# Designing a minibinder against Early nodulin-like protein 10

A glycine set in a strand, with no side chain to shield its backbone, marks the site addressed here on Early nodulin-like protein 10 from Arabidopsis thaliana.

Target sequence: REILVGGKSNTWKAPESRDETLNQWSGRTRFKIGDSLLWKYNAENDSVLQVRQTDYERCDRSEPIRGYKDGHTNIELKRSGPFYFISGEEGHCQRGEKLRVVVLSPNHNRSVVDAPAPVNIVLSPNYNRSVAAAPLN

Starting minibinder, 71 residues: QSKYAGFFGKNGMSYADLMRLKRRYLERKAARAASSSSDSEEDEELKEQGEWLAEMQKDYKKYAKAKKKKQ

Co-folded model of the target and the binder:
Amino acid sequence: REILVGGKSNTWKAPESRDETLNQWSGRTRFKIGDSLLWKYNAENDSVLQVRQTDYERCDRSEPIRGYKDGHTNIELKRSGPFYFISGEEGHCQRGEKLRVVVLSPNHNRSVVDAPAPVNIVLSPNYNRSVAAAPLN
Amino acid sequence: QSKYAGFFGKNGMSYADLMRLKRRYLERKAARAASSSSDSEEDEELKEQGEWLAEMQKDYKKYAKAKKKKQ
Repeated sequence: REILVGGKSNTWKAPESRDETLNQWSGRTRFKIGDSLLWKYNAENDSVLQVRQTDYERCDRSEPIRGYKDGHTNIELKRSGPFYFISGEEGHCQRGEKLRVVVLSPNHNRSVVDAPAPVNIVLSPNYNRSVAAAPLN
Repeated sequence: QSKYAGFFGKNGMSYADLMRLKRRYLERKAARAASSSSDSEEDEELKEQGEWLAEMQKDYKKYAKAKKKKQ
């Protein structure tokens, strides 16, 4: 199955509002191993980088896991867990051109159908304060 | 032809950038191999990155070979 990022054309771009973000689309979409993500964009003005979580949060484009600039990027989701994508163009990620996708494992297919929690994420990383290790878990 | 061809030349990642990424990839792979911990997520990410780097290098070789033939 191919899933067009954003659900329609012309969505790989900086969002106009917080209610129109790609991560809100991703939060409403179920992803399974074997699905493919399809990006369509103008290769002269944009690109797609797959990055690690910390680089996604920092919009750090210098060390991608994988990168594409072909205007029609197809990425098969071959494992479960989170995947992080940012635009490779300067300033685009900071303006919100980024995407987090959570791929469900086959073992969770029955029990996760009614558990929507892990796909909700923060739209903007506007906190960069010196706070001792946050209580996560 | 190649899904990575746009990365070479003035509009994309330079070959020097690619080689820098390959060097850092090899450093992470070596550090991961020296670790006795199991981190399947990092191992899968390294596999994905290694495959991507290999394809990028193949594409560069094709690009360079084609330019030599034209001369």

All structures are predictions, and every change in binding is computed from them rather than measured.

At the start, the binder's Trp52, on helix 2, and Phe7, in a loop, cover that glycine, target Gly67. Helix 2 also reaches target Ile65, Arg66 and Arg79, while helix 1 meets target Glu63 and Pro64. Each step mutates the parent, meaning the best binder design so far.

## Step 1: Gly12→Asp/Glu44→Tyr

Gly12→Asp/Glu44→Tyr leaves predicted binding about the same, so the parent stays. On helix 2, Tyr44 trades the glutamate's salt bridge with target Arg79 for packing against target Lys78, Arg79 and Phe83, perhaps an even exchange. Binder loop position 12 loses only a faint contact with target Lys69.

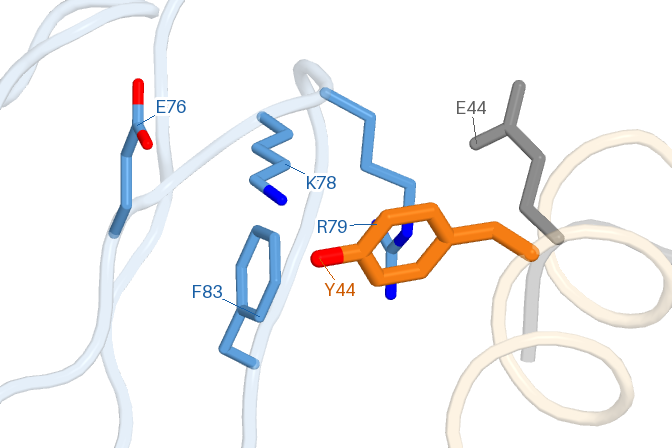
Glu44→Tyr, with the old side chain in gray, the new one in orange, and target Glu76, Lys78, Arg79 and Phe83 in blue. Dashes in these pictures mark polar contacts in a single prediction; only those that persist from model to model count as bonds in the text.

## Step 2: Gly6→Asp/Gln49→Ala

Gly6→Asp/Gln49→Ala underperforms the parent in silico and is dropped. Gln49, on helix 2, hydrogen-bonds to the backbone of target Pro64 and rests against target Ile65, whereas alanine loses the bond and only grazes Ile65. That is a plausible cause, but the binder's new Asp6, lying against target Lys69, may contribute.

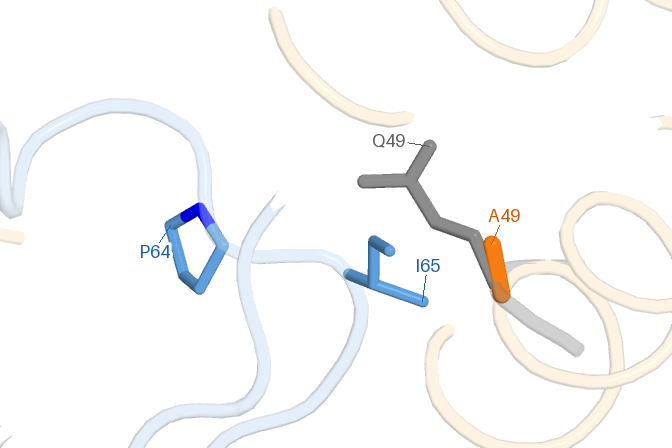
Gln49→Ala beside target Pro64 and Ile65.

## Step 3: Tyr4→Leu/Gln49→Leu

Tyr4→Leu/Gln49→Leu gives a far poorer predicted binder and is discarded. In the parent, loop residue Tyr4 leans on target Tyr68, and Gln49 makes a hydrogen bond that a leucine side chain cannot. The mutant cannot be placed reliably on the target, so its contacts offer no explanation.

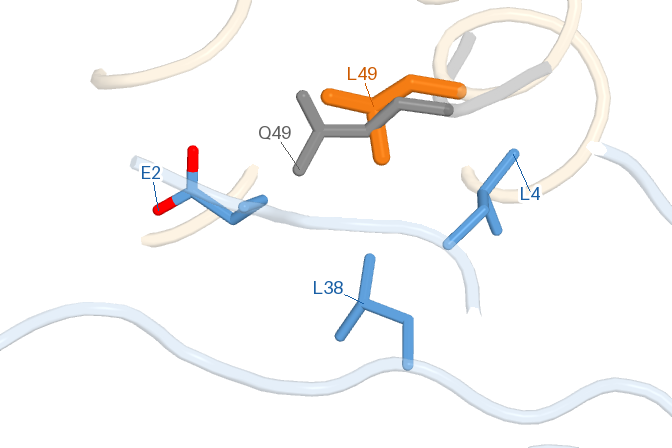
Gln49→Leu, with the parent overlaid on the new pose and target Glu2, Leu4 and Leu38 drawn.

## Step 4: Leu21→His/Arg24→Ser

Predicted binding is weaker with Leu21→His/Arg24→Ser, and the parent stands. Both new helix 1 residues form hydrogen bonds, His21 to the backbone of target Ser62 and Ser24 to target Glu63. These may not make up for losing the salt bridge from binder Arg24 to Glu63, though neither mutation is tested alone.

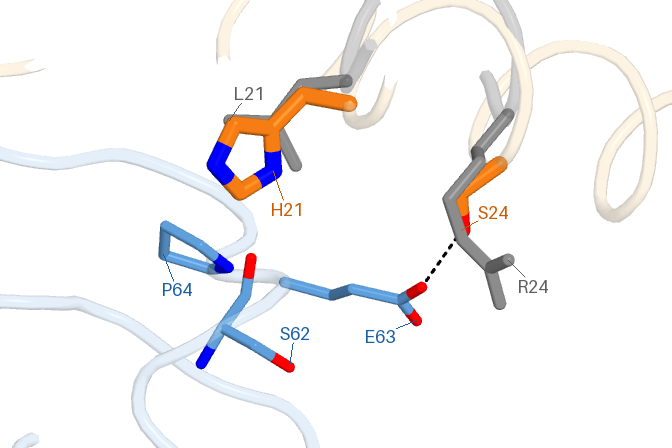
Leu21→His/Arg24→Ser beside target Ser62, Glu63 and Pro64.

## Step 5: Glu48→Leu

Glu48→Leu outperforms the parent in silico and is carried forward. This helix 2 position gives up a hydrogen bond to target Gln50 and a salt bridge with target Arg79, but still lies against target Arg66. Leucine probably suits the hydrocarbon stretch of that arginine, and binder Glu41 may compensate by forming its own salt bridge with Arg79.

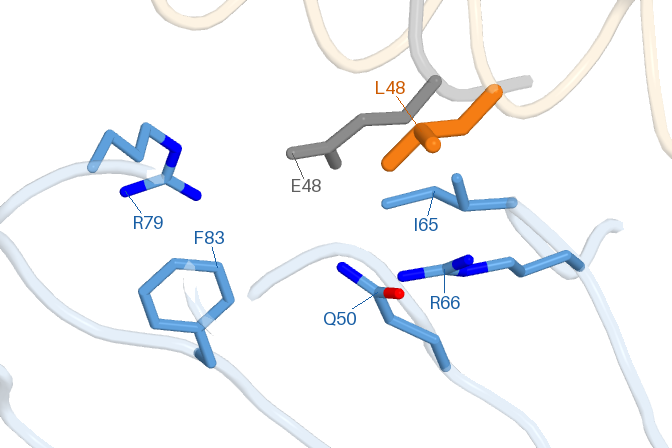
Glu48→Leu among target Gln50, Ile65, Arg66, Arg79 and Phe83.

## Step 6: Gly6→Ala/Tyr25→His

Gly6→Ala/Tyr25→His is computed to be unfavorable and is not kept. In the binder's loop, Ala6 meets target Lys69 more fully than glycine does, while position 25 on helix 1 has no lasting target contact in either form. The cost may be indirect, since binder Phe7 leaves target Leu49, and binder Arg20 and Glu45 lose polar links to target Ser62 and Arg52, respectively.

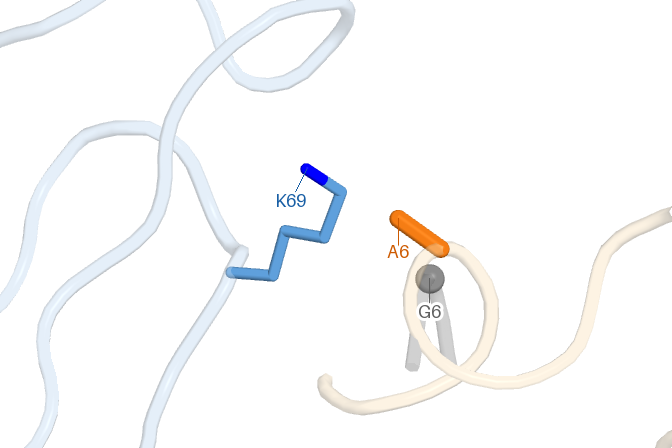
Gly6→Ala beside target Lys69.

## Step 7: Glu41→Leu/Trp52→Asp

Glu41→Leu/Trp52→Asp yields a poorer predicted binder, leaving the parent in place. Binder Trp52 spreads over target Pro64, Arg66 and Gly67. Aspartate preserves its hydrogen bond to the Gly67 backbone but lies against Arg66 alone, which suggests that the broad ring matters. However, binder Leu41 also forfeits the salt bridge with target Arg79, so the effects cannot be separated.

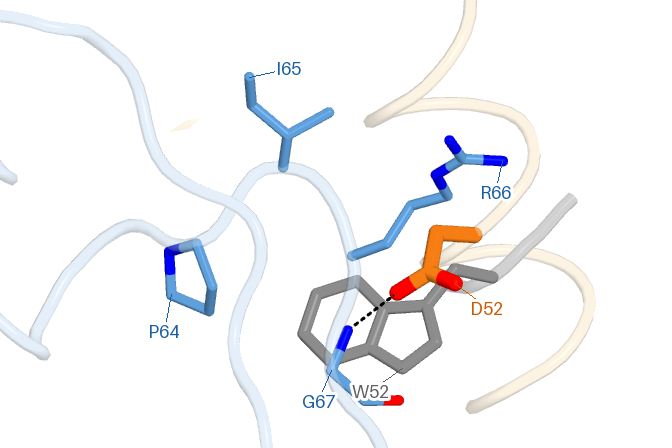
Trp52→Asp beside target Pro64, Ile65, Arg66 and Gly67.

## Step 8: Glu41→Trp/Trp52→Asp

With Glu41→Trp/Trp52→Asp, predicted binding is far weaker, and the pair is dropped. The same ring and charge are removed as in step 7, but no dependable bound arrangement emerges. The two mutants differ only at binder position 41, so bulky tryptophan seems less tolerated there than leucine, at least alongside Asp52.

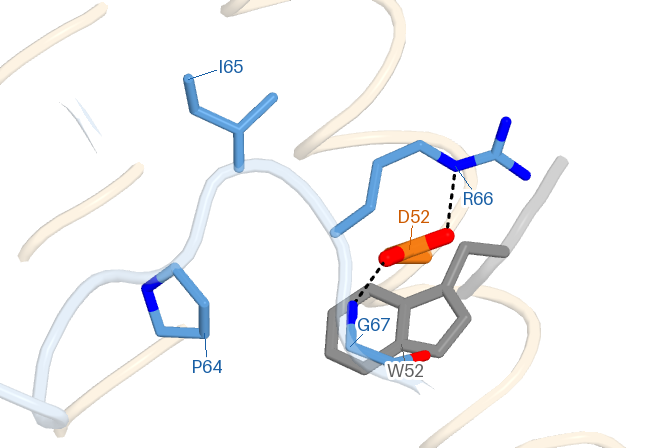
Trp52→Asp in this variant, with target Pro64, Ile65, Arg66 and Gly67.

## Step 9: Leu21→Met/Gln57→Leu

Leu21→Met/Gln57→Leu is computed to be favorable and becomes the parent. Binder position 21 shifts its contact from target Glu63 to Pro64, whose nonpolar ring is plausibly a good partner for flexible methionine. Position 57, on helix 2, has no persistent target contact before or after, though this step alone cannot divide the credit.

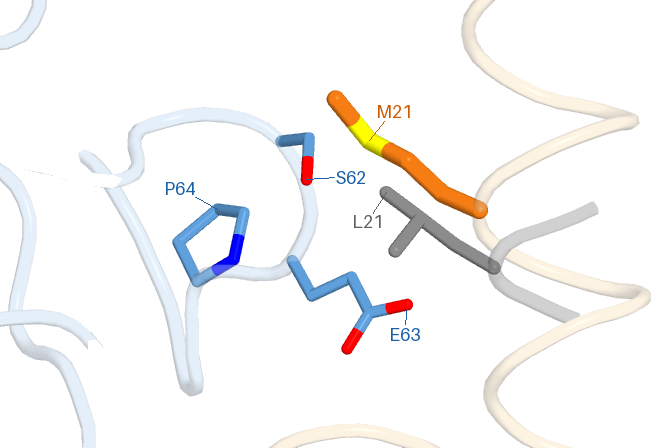
Leu21→Met beside target Ser62, Glu63 and Pro64.

## Step 10: Met21→Leu

The reversion Met21→Leu underperforms in silico, so methionine stays. Leucine returns to target Glu63 and gives up Pro64. Because binder Leu57 remains, the comparison isolates position 21 and supports the idea that reaching the proline is useful.

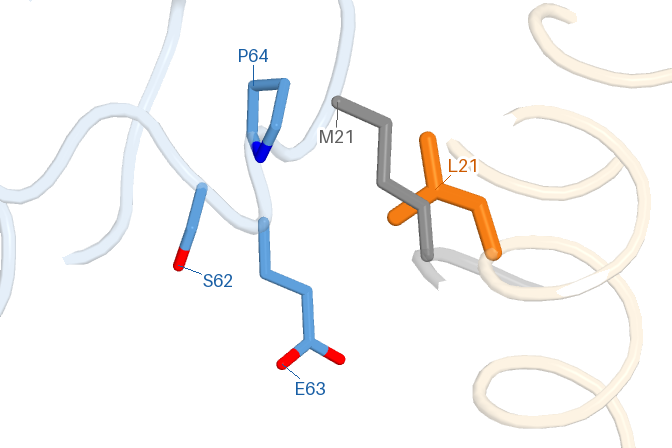
Met21→Leu beside target Ser62, Glu63 and Pro64.

## Step 11: Gln49→Met

Gln49→Met weakens predicted binding and is set aside. Methionine maintains contact with target Ile65 but lacks the amide that bonds to the backbone of target Pro64. Alanine and leucine lack it too, so this hydrogen bond is a likely reason that glutamine is preferred.

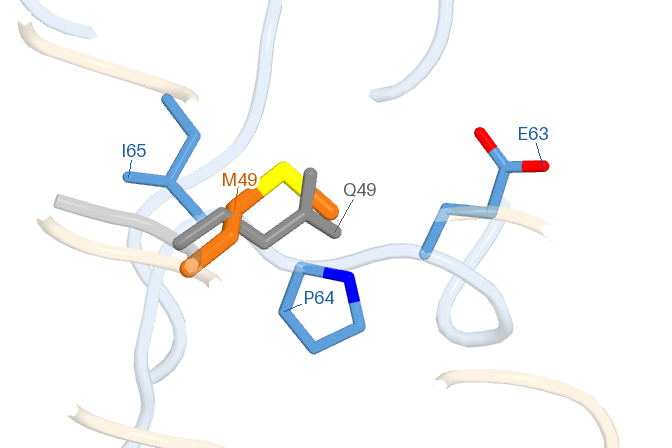
Gln49→Met beside target Glu63, Pro64 and Ile65.

## Step 12: Gly9→Gln/Tyr60→His

Gly9→Gln/Tyr60→His makes a poorer predicted binder and is not adopted. Neither the binder's loop position 9 nor its helix 2 position 60 consistently touches the target, before or after. Binder Lys3 loses contact with target Tyr68, but the contacts otherwise leave the result unexplained.

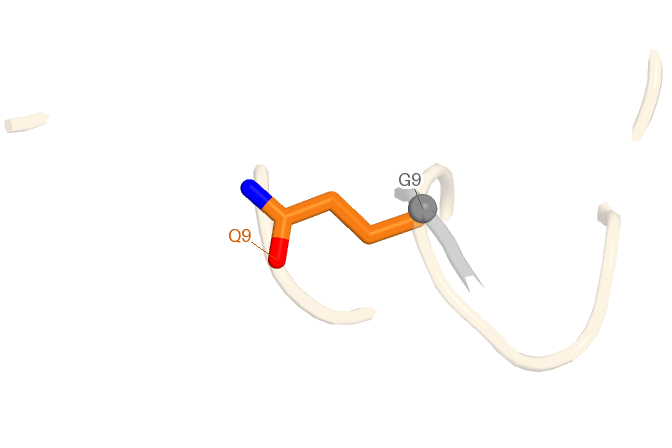
Gly9→Gln, with no target residue near enough to draw.

## Step 13: Gly9→Gln/Glu45→Asn

Predicted binding is stronger with Gly9→Gln/Glu45→Asn, and both mutations are kept. Binder Gln9 stays off the interface, while Asn45 on helix 2 sits against target Ile65 as glutamate does. The gain may come from other binder residues: Glu42 forms a salt bridge with target Arg52, Gln49 hydrogen-bonds to the same arginine, and Arg20 bonds to the backbone of target Ser62. Neither mutation is tested alone.

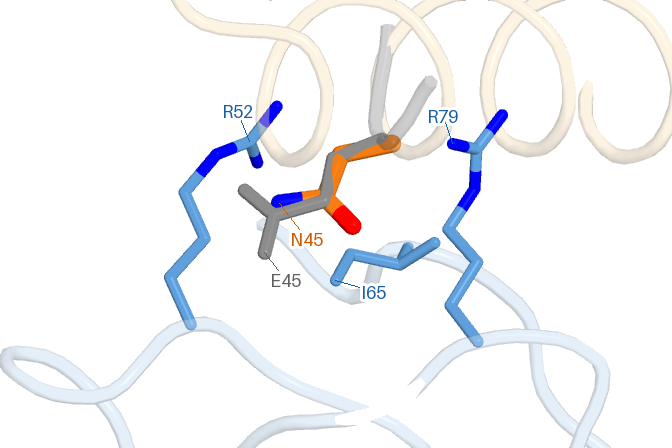
Glu45→Asn among target Arg52, Ile65 and Arg79.

## Step 14: Ser37→Glu/Ser38→Asp

Ser37→Glu/Ser38→Asp is computed to be roughly neutral, so the parent is retained. These binder loop positions make no sustained target contact as serines or as acids, which probably explains why the added charge matters little.

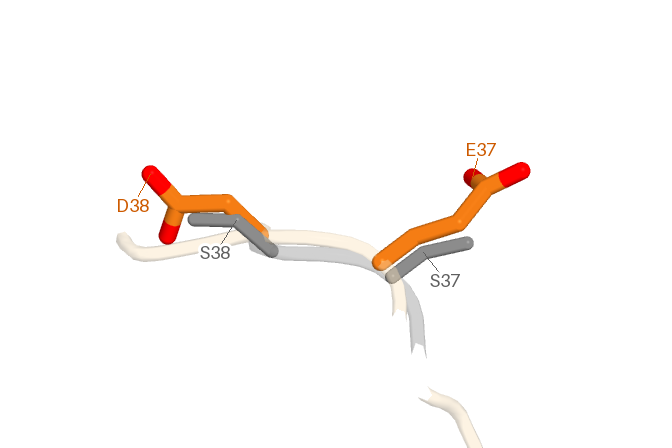
Ser37→Glu/Ser38→Asp, with no target residue near enough to draw.

## The resulting design

The best design comes from step 13 and carries Gly9→Gln/Leu21→Met/Glu45→Asn/Glu48→Leu/Gln57→Leu. It is a far better predicted binder than the start, and its interface is modelled with confidence.

Final sequence: QSKYAGFFQKNGMSYADLMRMKRRYLERKAARAASSSSDSEEDENLKLQGEWLAEMLKDYKKYAKAKKKKQ

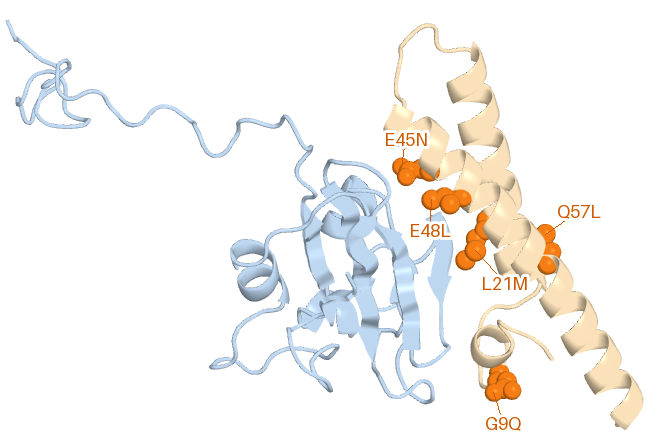
The final complex, with the target in pale blue, the binder in pale orange, and side chains that differ from the start as orange spheres.

## What the target wants

The predictions favor covering the target from Pro64 to Lys69 with nonpolar side chains while hydrogen-bonding to its backbone. On the binder, single mutations support methionine at 21, leucine at 48 and glutamine at 49, which face target Pro64, Ile65 and Arg66. Binder Trp52 supplies both a broad ring and a bond to target Gly67, though its evidence comes from paired mutations. Binder Phe7 covers the adjoining surface but is never varied.

Around this core, the favored design pairs binder Arg24 with target Glu63, binder Glu42 with target Arg52, and binder Glu44 with target Arg79, and has a neutral asparagine at 45. The predictions argue against removing the binder's amide at 49 and, less directly, against shrinking Trp52 or Arg24 or placing a bulky ring at 41. Extra acidic residues at binder positions 37 and 38 bring no computed benefit.